Engineer: The target is a putative phytochrome sensor protein from Microcoleaceae, possibly just one domain of it.

Its sequence: MNMPLSLQTIAEQVQELLQAETAVVALAESSGEQVYYAAAVGKYAADVVGKRGDAAISGLPGIVFKGSCPVLVENTKGDLRVRQDTAQAWGIESALAMPLFSQGQLWGALMVLNRLDGERFNQQDQQKLVDYVTEISVQIQST

The starting minibinder: MTQFKQAYKLFMKYMMAQRKEIEEAKKNGASEEEIEKMWRNFRKDGENMHAYLYELYLEEKRKQ

Modelled complex:
Amino acid sequence: MNMPLSLQTIAEQVQELLQAETAVVALAESSGEQVYYAAAVGKYAADVVGKRGDAAISGLPGIVFKGSCPVLVENTKGDLRVRQDTAQAWGIESALAMPLFSQGQLWGALMVLNRLDGERFNQQDQQKLVDYVTEISVQIQST
Amino acid sequence: MTQFKQAYKLFMKYMMAQRKEIEEAKKNGASEEEIEKMWRNFRKDGENMHAYLYELYLEEKRKQ
Repeated sequence: MNMPLSLQTIAEQVQELLQAETAVVALAESSGEQVYYAAAVGKYAADVVGKRGDAAISGLPGIVFKGSCPVLVENTKGDLRVRQDTAQAWGIESALAMPLFSQGQLWGALMVLNRLDGERFNQQDQQKLVDYVTEISVQIQST
Repeated sequence: MTQFKQAYKLFMKYMMAQRKEIEEAKKNGASEEEIEKMWRNFRKDGENMHAYLYELYLEEKRKQ
């Protein structure tokens, strides 16, 4: 029997994979109308874990909940998908997010905020995230 | 789960290309009405894709 993959472990693995300052696992509640920040690692993790928000005004998580593929924000400045107040306050310069589906339904999203080396996320980072999610998507189906 | 993972990667590639086409259409001056229709089709494709992926997962699991 395989051990279940915990949300905190997923956040830690994604942070390491992408060398990200912060990684977040957000869950979709109320059919994606609400965002629940279920796990996080890195800078600001303690500020976000356990909080809920209306997806329509939650910036990147709300955008990624509507899609079926990654959302790459190479530069947050002026990007309408990004809550500019949070980006300014937390120094978020670049972000990348990927929706997660279980049993054909939106389940949540993975999000990373800033690369540790100060560079912006790019398409290669996006592909790494897709490859990672492809591998864990099997376990997610059984959750 | 080889077939599931292969299909997953293919569908991600397809969906990312579709998003790019919508962004290109917006850059090329497509009306807001046309762009909204493209987004609706994009979301419908995504929903259908994930439903199919789950069926593929169930079929492959049954063979194990």

Where is the site?

Analyst: It spans the target's helical face from Gln126 to Gln141, a stretch around Lys66 to Pro70, and the region around Phe101, all met by the binder's two helices. Every structure and binding verdict here comes from computation, not measurement.

Engineer: Take Lys5→Ser/Tyr54→Ala/Tyr57→Val. The binder's Lys5 touches the target's Thr134 and pairs with Glu135, Tyr54 meets Gln103 and Gln141, and Tyr57 meets Val138 and Gln141. Does this leave affinity intact?

Analyst: No, predicted affinity drops sharply, and the mutant has no reliable pose. Removing a salt bridge and two aromatic rings together probably strips too much from that end of the interface.

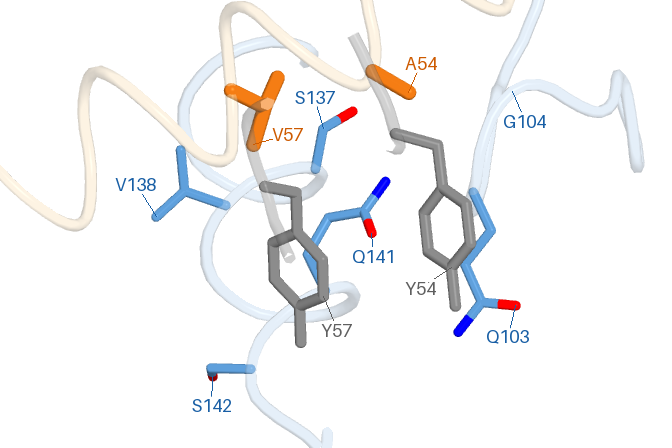
Tyr54→Ala/Tyr57→Val near the target's Gln103, Val138 and Gln141, with old side chains gray, new ones orange and target residues blue. Here and below, any dashes link polar atoms that lie close in one sampled model; the text counts only contacts that most of the models share.

Engineer: Next, Met16→Ile/Lys26→Glu/Tyr57→Phe. Met16 lies against the target's Cys69, Pro70 and Gln126, Lys26 has no stable partner, and Tyr57 meets Val138 and Gln141. Does this weaken the interaction?

Analyst: No, the modelled interaction tightens, making this the incumbent, our best so far. Ile16 keeps Cys69 and Pro70, Phe57 keeps both partners, and Glu26 stays free. The binder's Glu23 gains a salt bridge to the target's Arg81, which may help, though no mutation can be credited alone.

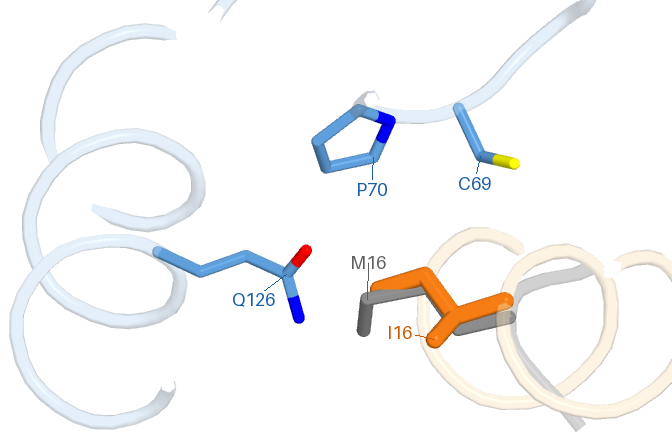
Met16→Ile beside the target's Cys69, Pro70 and Gln126.

Engineer: In Lys9→Gly/Tyr54→Trp/Phe57→Asp, Lys9 starts out paired with the target's Asp131 and touching Thr134, Tyr54 on Gln103 and Gln141, and Phe57 on Val138 and Gln141. Is this affinity-enhancing or affinity-reducing?

Analyst: It is expected to be strongly reducing, with no dependable pose. Glycine gives up the salt bridge and may loosen the helix, while aspartate likely suits the nonpolar Val138 poorly.

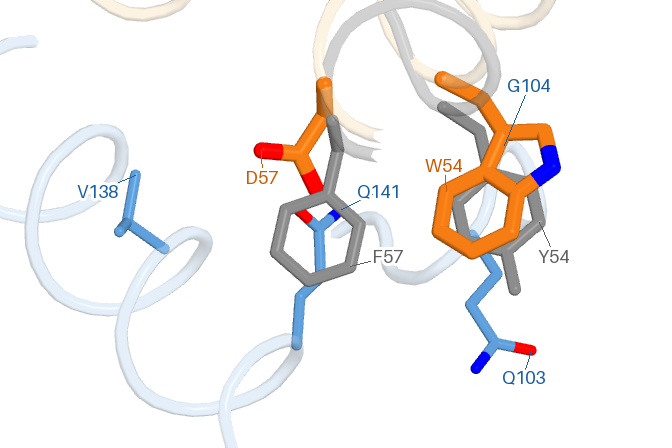
Tyr54→Trp/Phe57→Asp near the target's Gln103, Val138 and Gln141.

Engineer: Consider Met1→Phe/Arg19→Gln/Trp39→Tyr. Met1 rests on the target's Val138 and Arg19 on Cys69, while Trp39 makes no lasting contact. Is the target held more firmly than by the incumbent?

Analyst: Yes, more firmly in the prediction, so all three carry forward. Phe1 stays on Val138, Gln19 adds Val71, and Tyr39 reaches Ile63, Lys66 and Gly67. The smaller ring may fit where tryptophan does not, though its share of the gain is unknown.

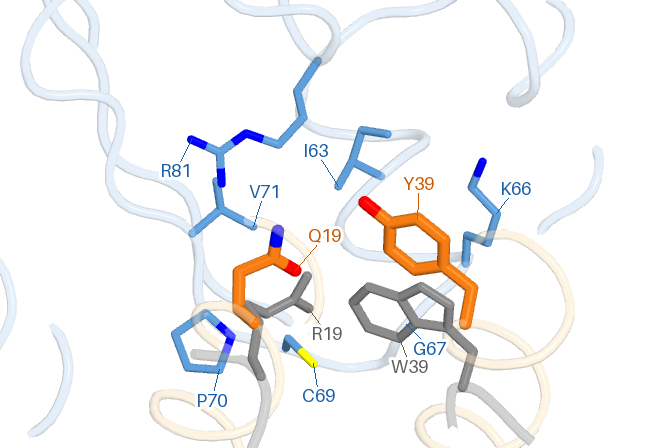
Arg19→Gln/Trp39→Tyr with the target's Ile63, Lys66, Gly67, Cys69 and Val71.

Engineer: The binder's Glu23 leans on the target's Arg81 and forms that salt bridge. How does Glu23→Val compare with the incumbent?

Analyst: It matches it closely in predicted affinity, and the incumbent stays. Valine only grazes Arg81, so the bridge seems dispensable, perhaps because water competes for both charges.

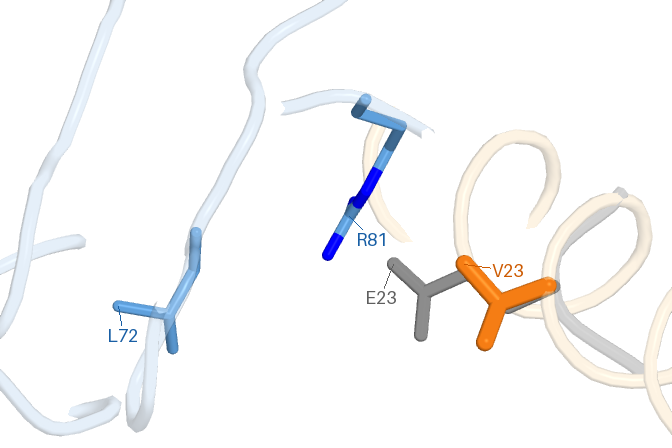
Glu23→Val near the target's Leu72 and Arg81.

Engineer: Now Phe1→Gln/Tyr39→Phe/Phe42→His. Phe1 covers the target's Val138, Tyr39 touches Ile63, Lys66 and Gly67, and Phe42 touches Cys69. Does this do anything to binding?

Analyst: Yes, it greatly weakens computed binding. Phe39 retains its partners, but Gln1 lets go of Val138 and His42 merely brushes Gly67 and Ser68. Lost nonpolar packing is a plausible cause.

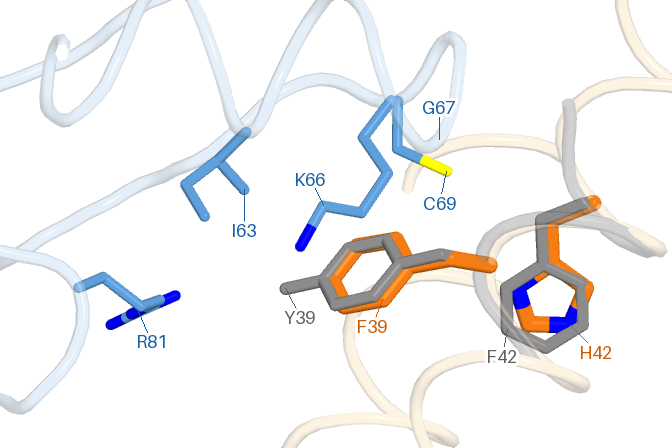
Tyr39→Phe/Phe42→His near the target's Ile63, Lys66, Gly67 and Cys69.

Engineer: The binder's Arg43 hydrogen-bonds to the target's backbone at Ser31 and Phe65 and lies against Lys66. Does Arg43→Asn leave affinity intact?

Analyst: No, predicted affinity falls steeply. Asn43 keeps only Lys66, the pose shifts, and the binder's Phe4 and Tyr8 both leave the target's Ser137. Asparagine is probably too short for the backbone bonds that help position the binder.

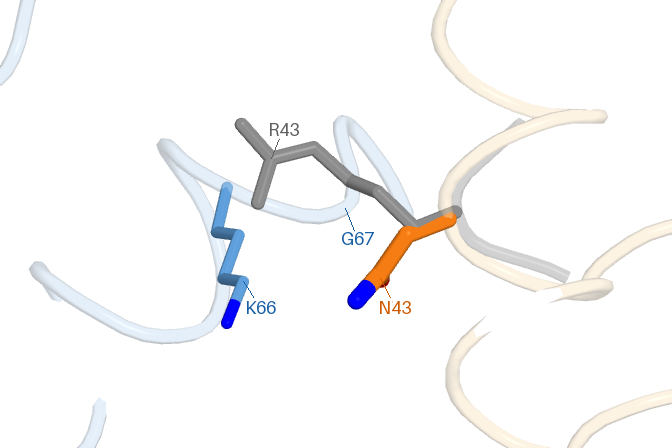
Arg43→Asn by the target's Lys66 and Gly67, with the old binder laid onto the new pose.

Engineer: Take Tyr8→Trp/His50→Glu/Ala51→Gly. Tyr8 sits on the target's Val133, Thr134 and Ser137, hydrogen-bonding to the serine. His50 meets Phe101 and Gly104, and Ala51 skims Gly104. Does this weaken the interaction?

Analyst: Yes, it weakens the modelled interaction. Trp8 adds Phe101 but loses the hydrogen bond, while Glu50 and Gly51 keep the same neighbors. The missing bond, a charge beside Phe101 or a more flexible helix could each contribute.

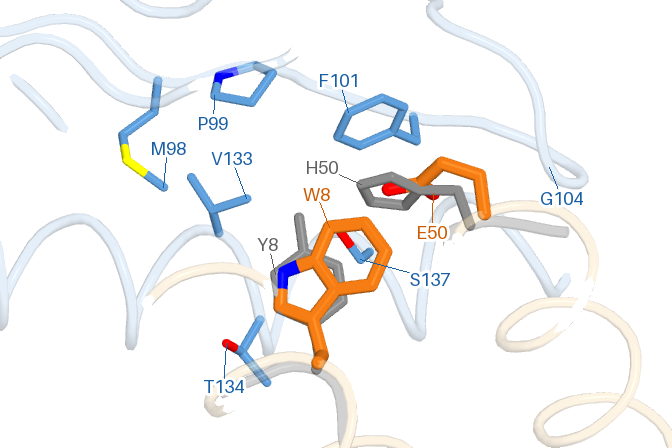
Tyr8→Trp/His50→Glu with the target's Phe101, Gly104, Val133, Thr134 and Ser137.

Engineer: Phe1→Met/Tyr39→Trp/Phe57→Tyr restores three starting residues. Both phenylalanines touch the target's Val138, Phe57 also meets Gln141, and Tyr39 meets Ile63, Lys66 and Gly67. Enhancing or reducing?

Analyst: It is expected to be heavily reducing, and no trustworthy pose emerges. At least one of the incumbent's three residues seems to matter in this background, but which is unresolved.

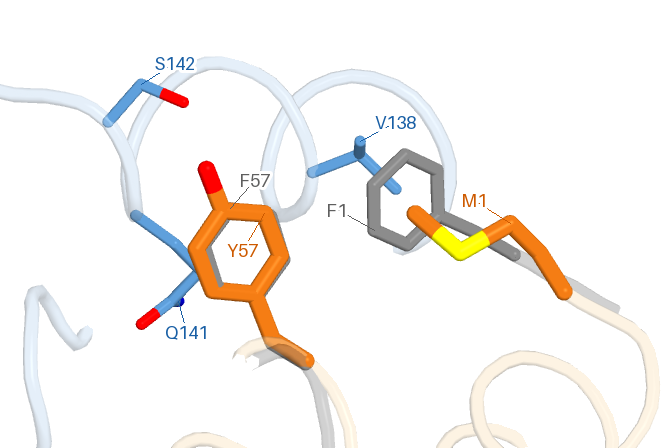
Phe57→Tyr/Phe1→Met near the target's Val138 and Gln141, with the mutant laid onto the earlier design's pose.

Engineer: The binder's Phe42 rests against the target's Cys69. Does Phe42→Ala hold the target more firmly than the incumbent does?

Analyst: Yes, it is predicted to hold more firmly and becomes the incumbent. Ala42 sits on the target's Gly67. The binder's Arg43 gains a backbone-to-backbone hydrogen bond with that glycine and packs against it and Leu106. Removing the ring probably lets the second helix settle closer.

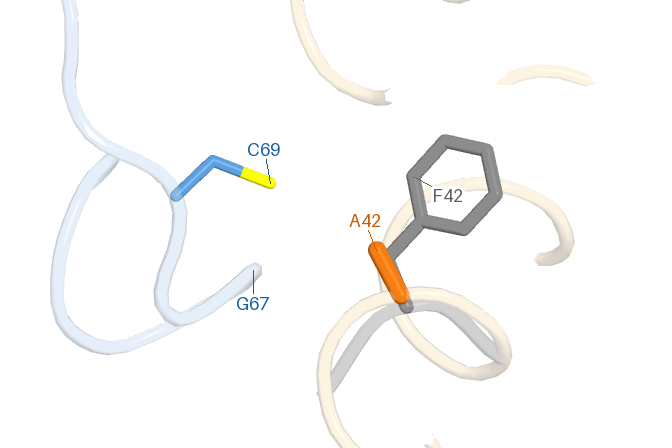
Phe42→Ala beside the target's Gly67 and Cys69.

Engineer: Next is Ile16→Thr/Tyr39→Phe/Glu47→Arg. Ile16 now touches the target's Pro70 and Gln126, Tyr39 touches Ile63 and Lys66, and Glu47 has no regular partner. How does this mutant compare?

Analyst: Its predicted affinity falls far short. Thr16 hydrogen-bonds to Gln126 but leaves Pro70, Phe39 adds Gly67, and Arg47 grazes Gly104. The binder's Glu36 loses a salt bridge to Lys66, and Arg43 its bonds to Phe65 and Gly67, which may outweigh the additions.

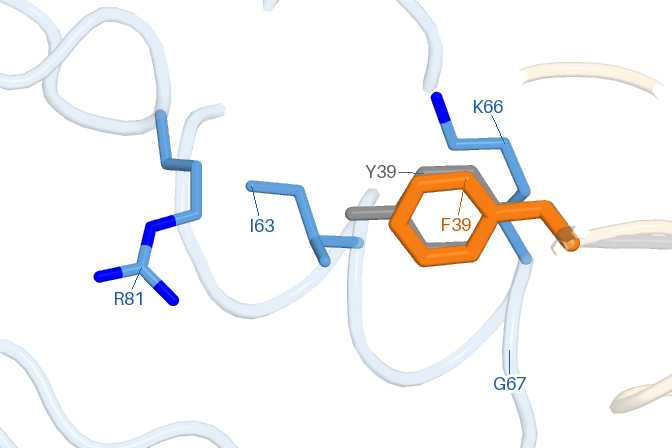
Tyr39→Phe near the target's Ile63, Lys66 and Gly67.

Engineer: Consider Phe4→Val/Tyr8→Lys/Ala51→Asn. Phe4 covers the target's Ser137, Val138 and Gln141, Tyr8 covers Val133 and Thr134 and bonds to Ser137, and Ala51 skims Gly104. Does this affect binding?

Analyst: Yes, computed binding is much weaker. Val4 scarcely reaches Val138, Lys8 loses Ser137, and Asn51 only brushes Gln103 and Gly104. The target's helix likely needs the broad cover that rings provide.

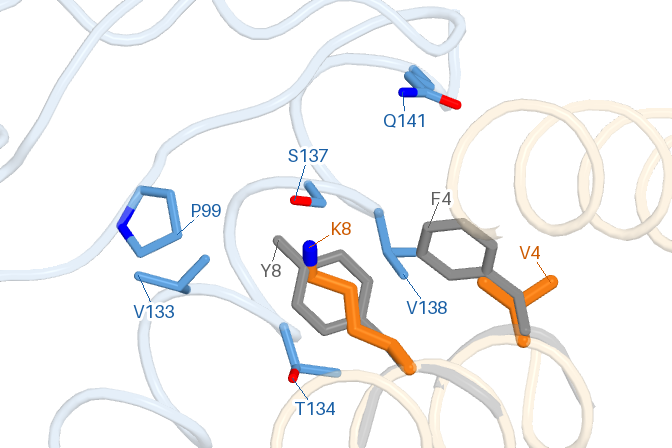
Tyr8→Lys/Phe4→Val against the target's Val133, Thr134, Ser137 and Val138.

Engineer: For Tyr39→Leu/Glu47→Ser/Tyr54→Asp, Tyr39 begins on the target's Ile63 and Lys66, Glu47 is free, and Tyr54 lies on Gln103. Is affinity left intact?

Analyst: No, predicted affinity drops a long way. Asp54 keeps Gln103 and hydrogen-bonds to Gln141 and the Gly104 backbone, but neither Leu39 nor Ser47 holds a contact. New polar bonds apparently cannot repay the lost aromatic packing.

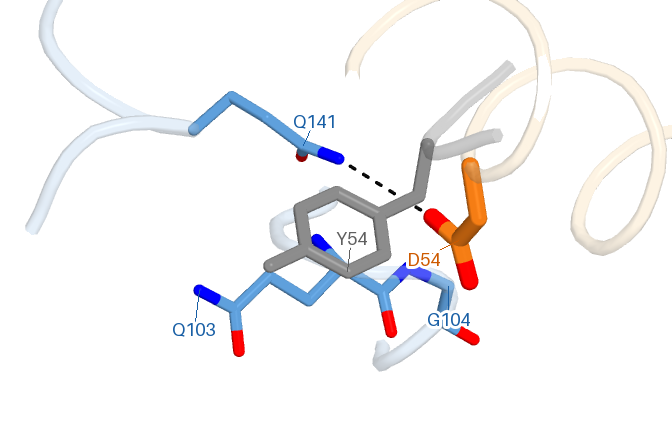
Tyr54→Asp with the target's Gln103, Gly104 and Gln141.

Engineer: Now Phe1→Lys/Ile16→Lys/Ala42→Asn, where Phe1 touches the target's Val138, Ile16 touches Pro70 and Gln126, and Ala42 touches Gly67. Does this weaken the interaction?

Analyst: Yes, the modelled interaction weakens greatly. Lys16 keeps its partners and bonds to Gln127, but Lys1 leaves Val138. Asn42 stays on Gly67, while the binder's Arg43 loses its backbone bond there, possibly through crowding.

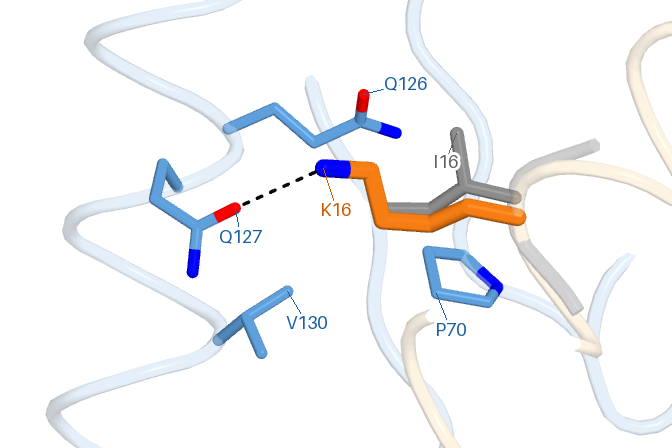
Ile16→Lys among the target's Pro70, Gln126 and Gln127.

Engineer: Take Ile16→Glu/Lys20→Glu/Arg43→Ile. Ile16 meets the target's Pro70 and Gln126, and Lys20 grazes Gln123. Arg43 bonds to the Phe65 and Gly67 backbone and touches Leu106. Enhancing or reducing?

Analyst: It is expected to be sharply reducing, without a credible pose. Isoleucine's side chain cannot hydrogen-bond, which fits the loss with Arg43→Asn, though the two glutamates may also hurt.

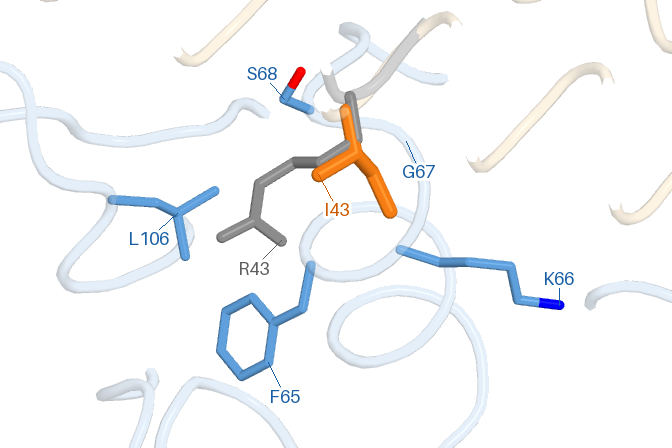
Arg43→Ile near the target's Phe65, Gly67 and Leu106, with the mutant laid onto the earlier design's pose.

Engineer: The binder's Phe4 lies across the target's Ser137, Val138 and Gln141. Does Phe4→Trp hold the target more firmly?

Analyst: No, about as firmly in the prediction, so the incumbent remains. Trp4 trades Gln141 for Thr134 and keeps the other two, suggesting that either ring covers this patch adequately.

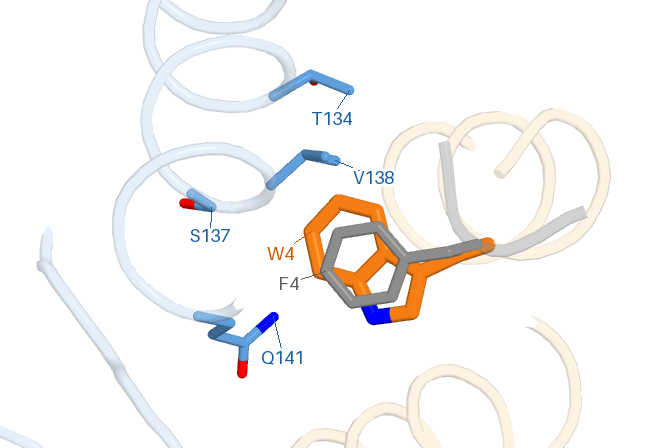
Phe4→Trp over the target's Thr134, Ser137, Val138 and Gln141.

Engineer: The binder's Glu23 still touches and pairs with the target's Arg81. How does Glu23→Met compare with the incumbent?

Analyst: Their predicted affinities match closely, and it is not adopted. Met23 lies against Arg81 without a salt bridge. As with valine, the charge appears optional.

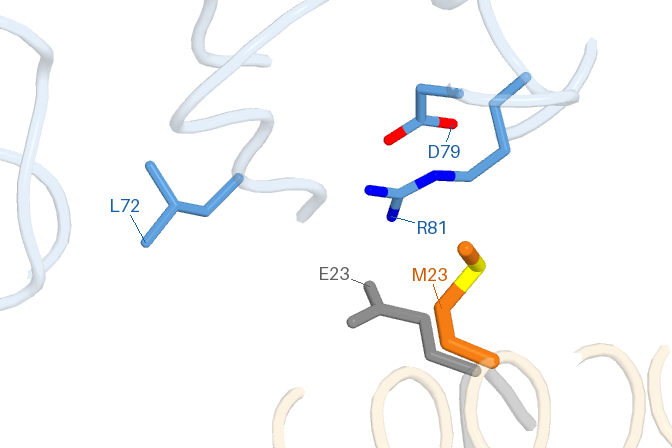
Glu23→Met near the target's Leu72, Asp79 and Arg81.

Engineer: The binder's Glu26 has no steady partner on the target. Does reverting it, Glu26→Lys, do anything to binding?

Analyst: Not really, it is predicted to be neutral, and Glu26 stays. Lys26 just brushes the target's Arg81, so this position is probably too peripheral for its charge to matter much.

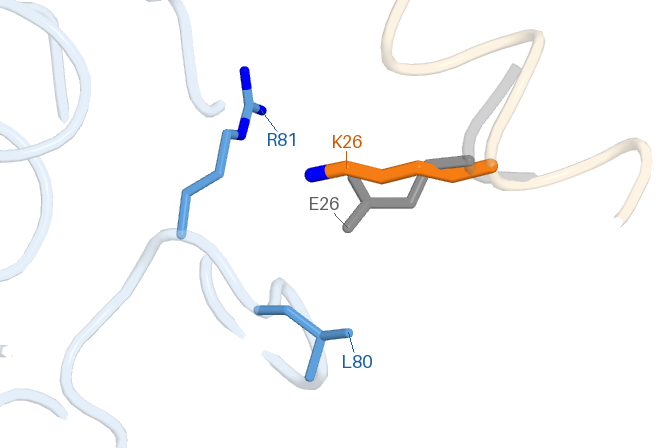
Glu26→Lys near the target's Leu80 and Arg81.

Engineer: Which design is best overall?

Analyst: The one carrying Met1→Phe/Met16→Ile/Arg19→Gln/Lys26→Glu/Trp39→Tyr/Phe42→Ala/Tyr57→Phe. It has a confidently modelled interface and is predicted to bind far better than the start.

Its sequence: FTQFKQAYKLFMKYMIAQQKEIEEAEKNGASEEEIEKMYRNARKDGENMHAYLYELFLEEKRKQ

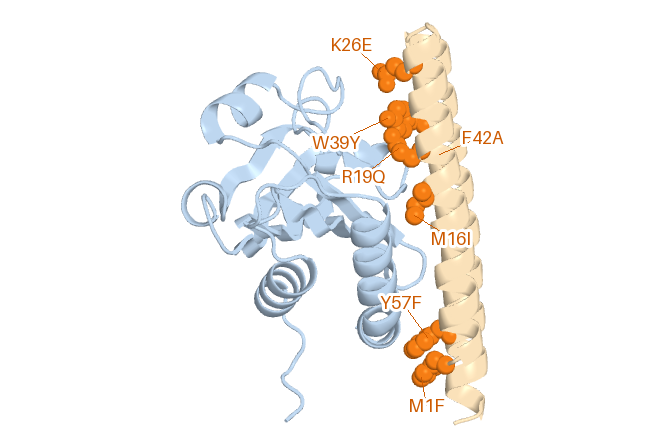
The final complex, with the target pale blue, the binder pale orange and side chains that differ from the start as orange spheres.

Engineer: So what does this target want from a binder?

Analyst: The predictions favor aromatic cover along the target's helix from Val133 to Gln141, supplied by the binder's Phe1, Phe or Trp at 4, Tyr8 and Phe57. Beside them, Lys5 and Lys9 pair with the target's Glu135 and Asp131. Around the target's Lys66 and Gly67, they favor a small residue at binder position 42, arginine at 43 to bond with the backbone, and tyrosine at 39. The binder's Ile16, Gln19, His50 and Tyr54 complete the interface, while 23 and 26 tolerate the changes tried.

Single mutants support the choices at 42 and 43 best, since most others rest on combined mutations. The predictions argue against a bulky ring at 42, shortening Arg43, or trading nonpolar cover for small or charged side chains, even when new hydrogen bonds appear.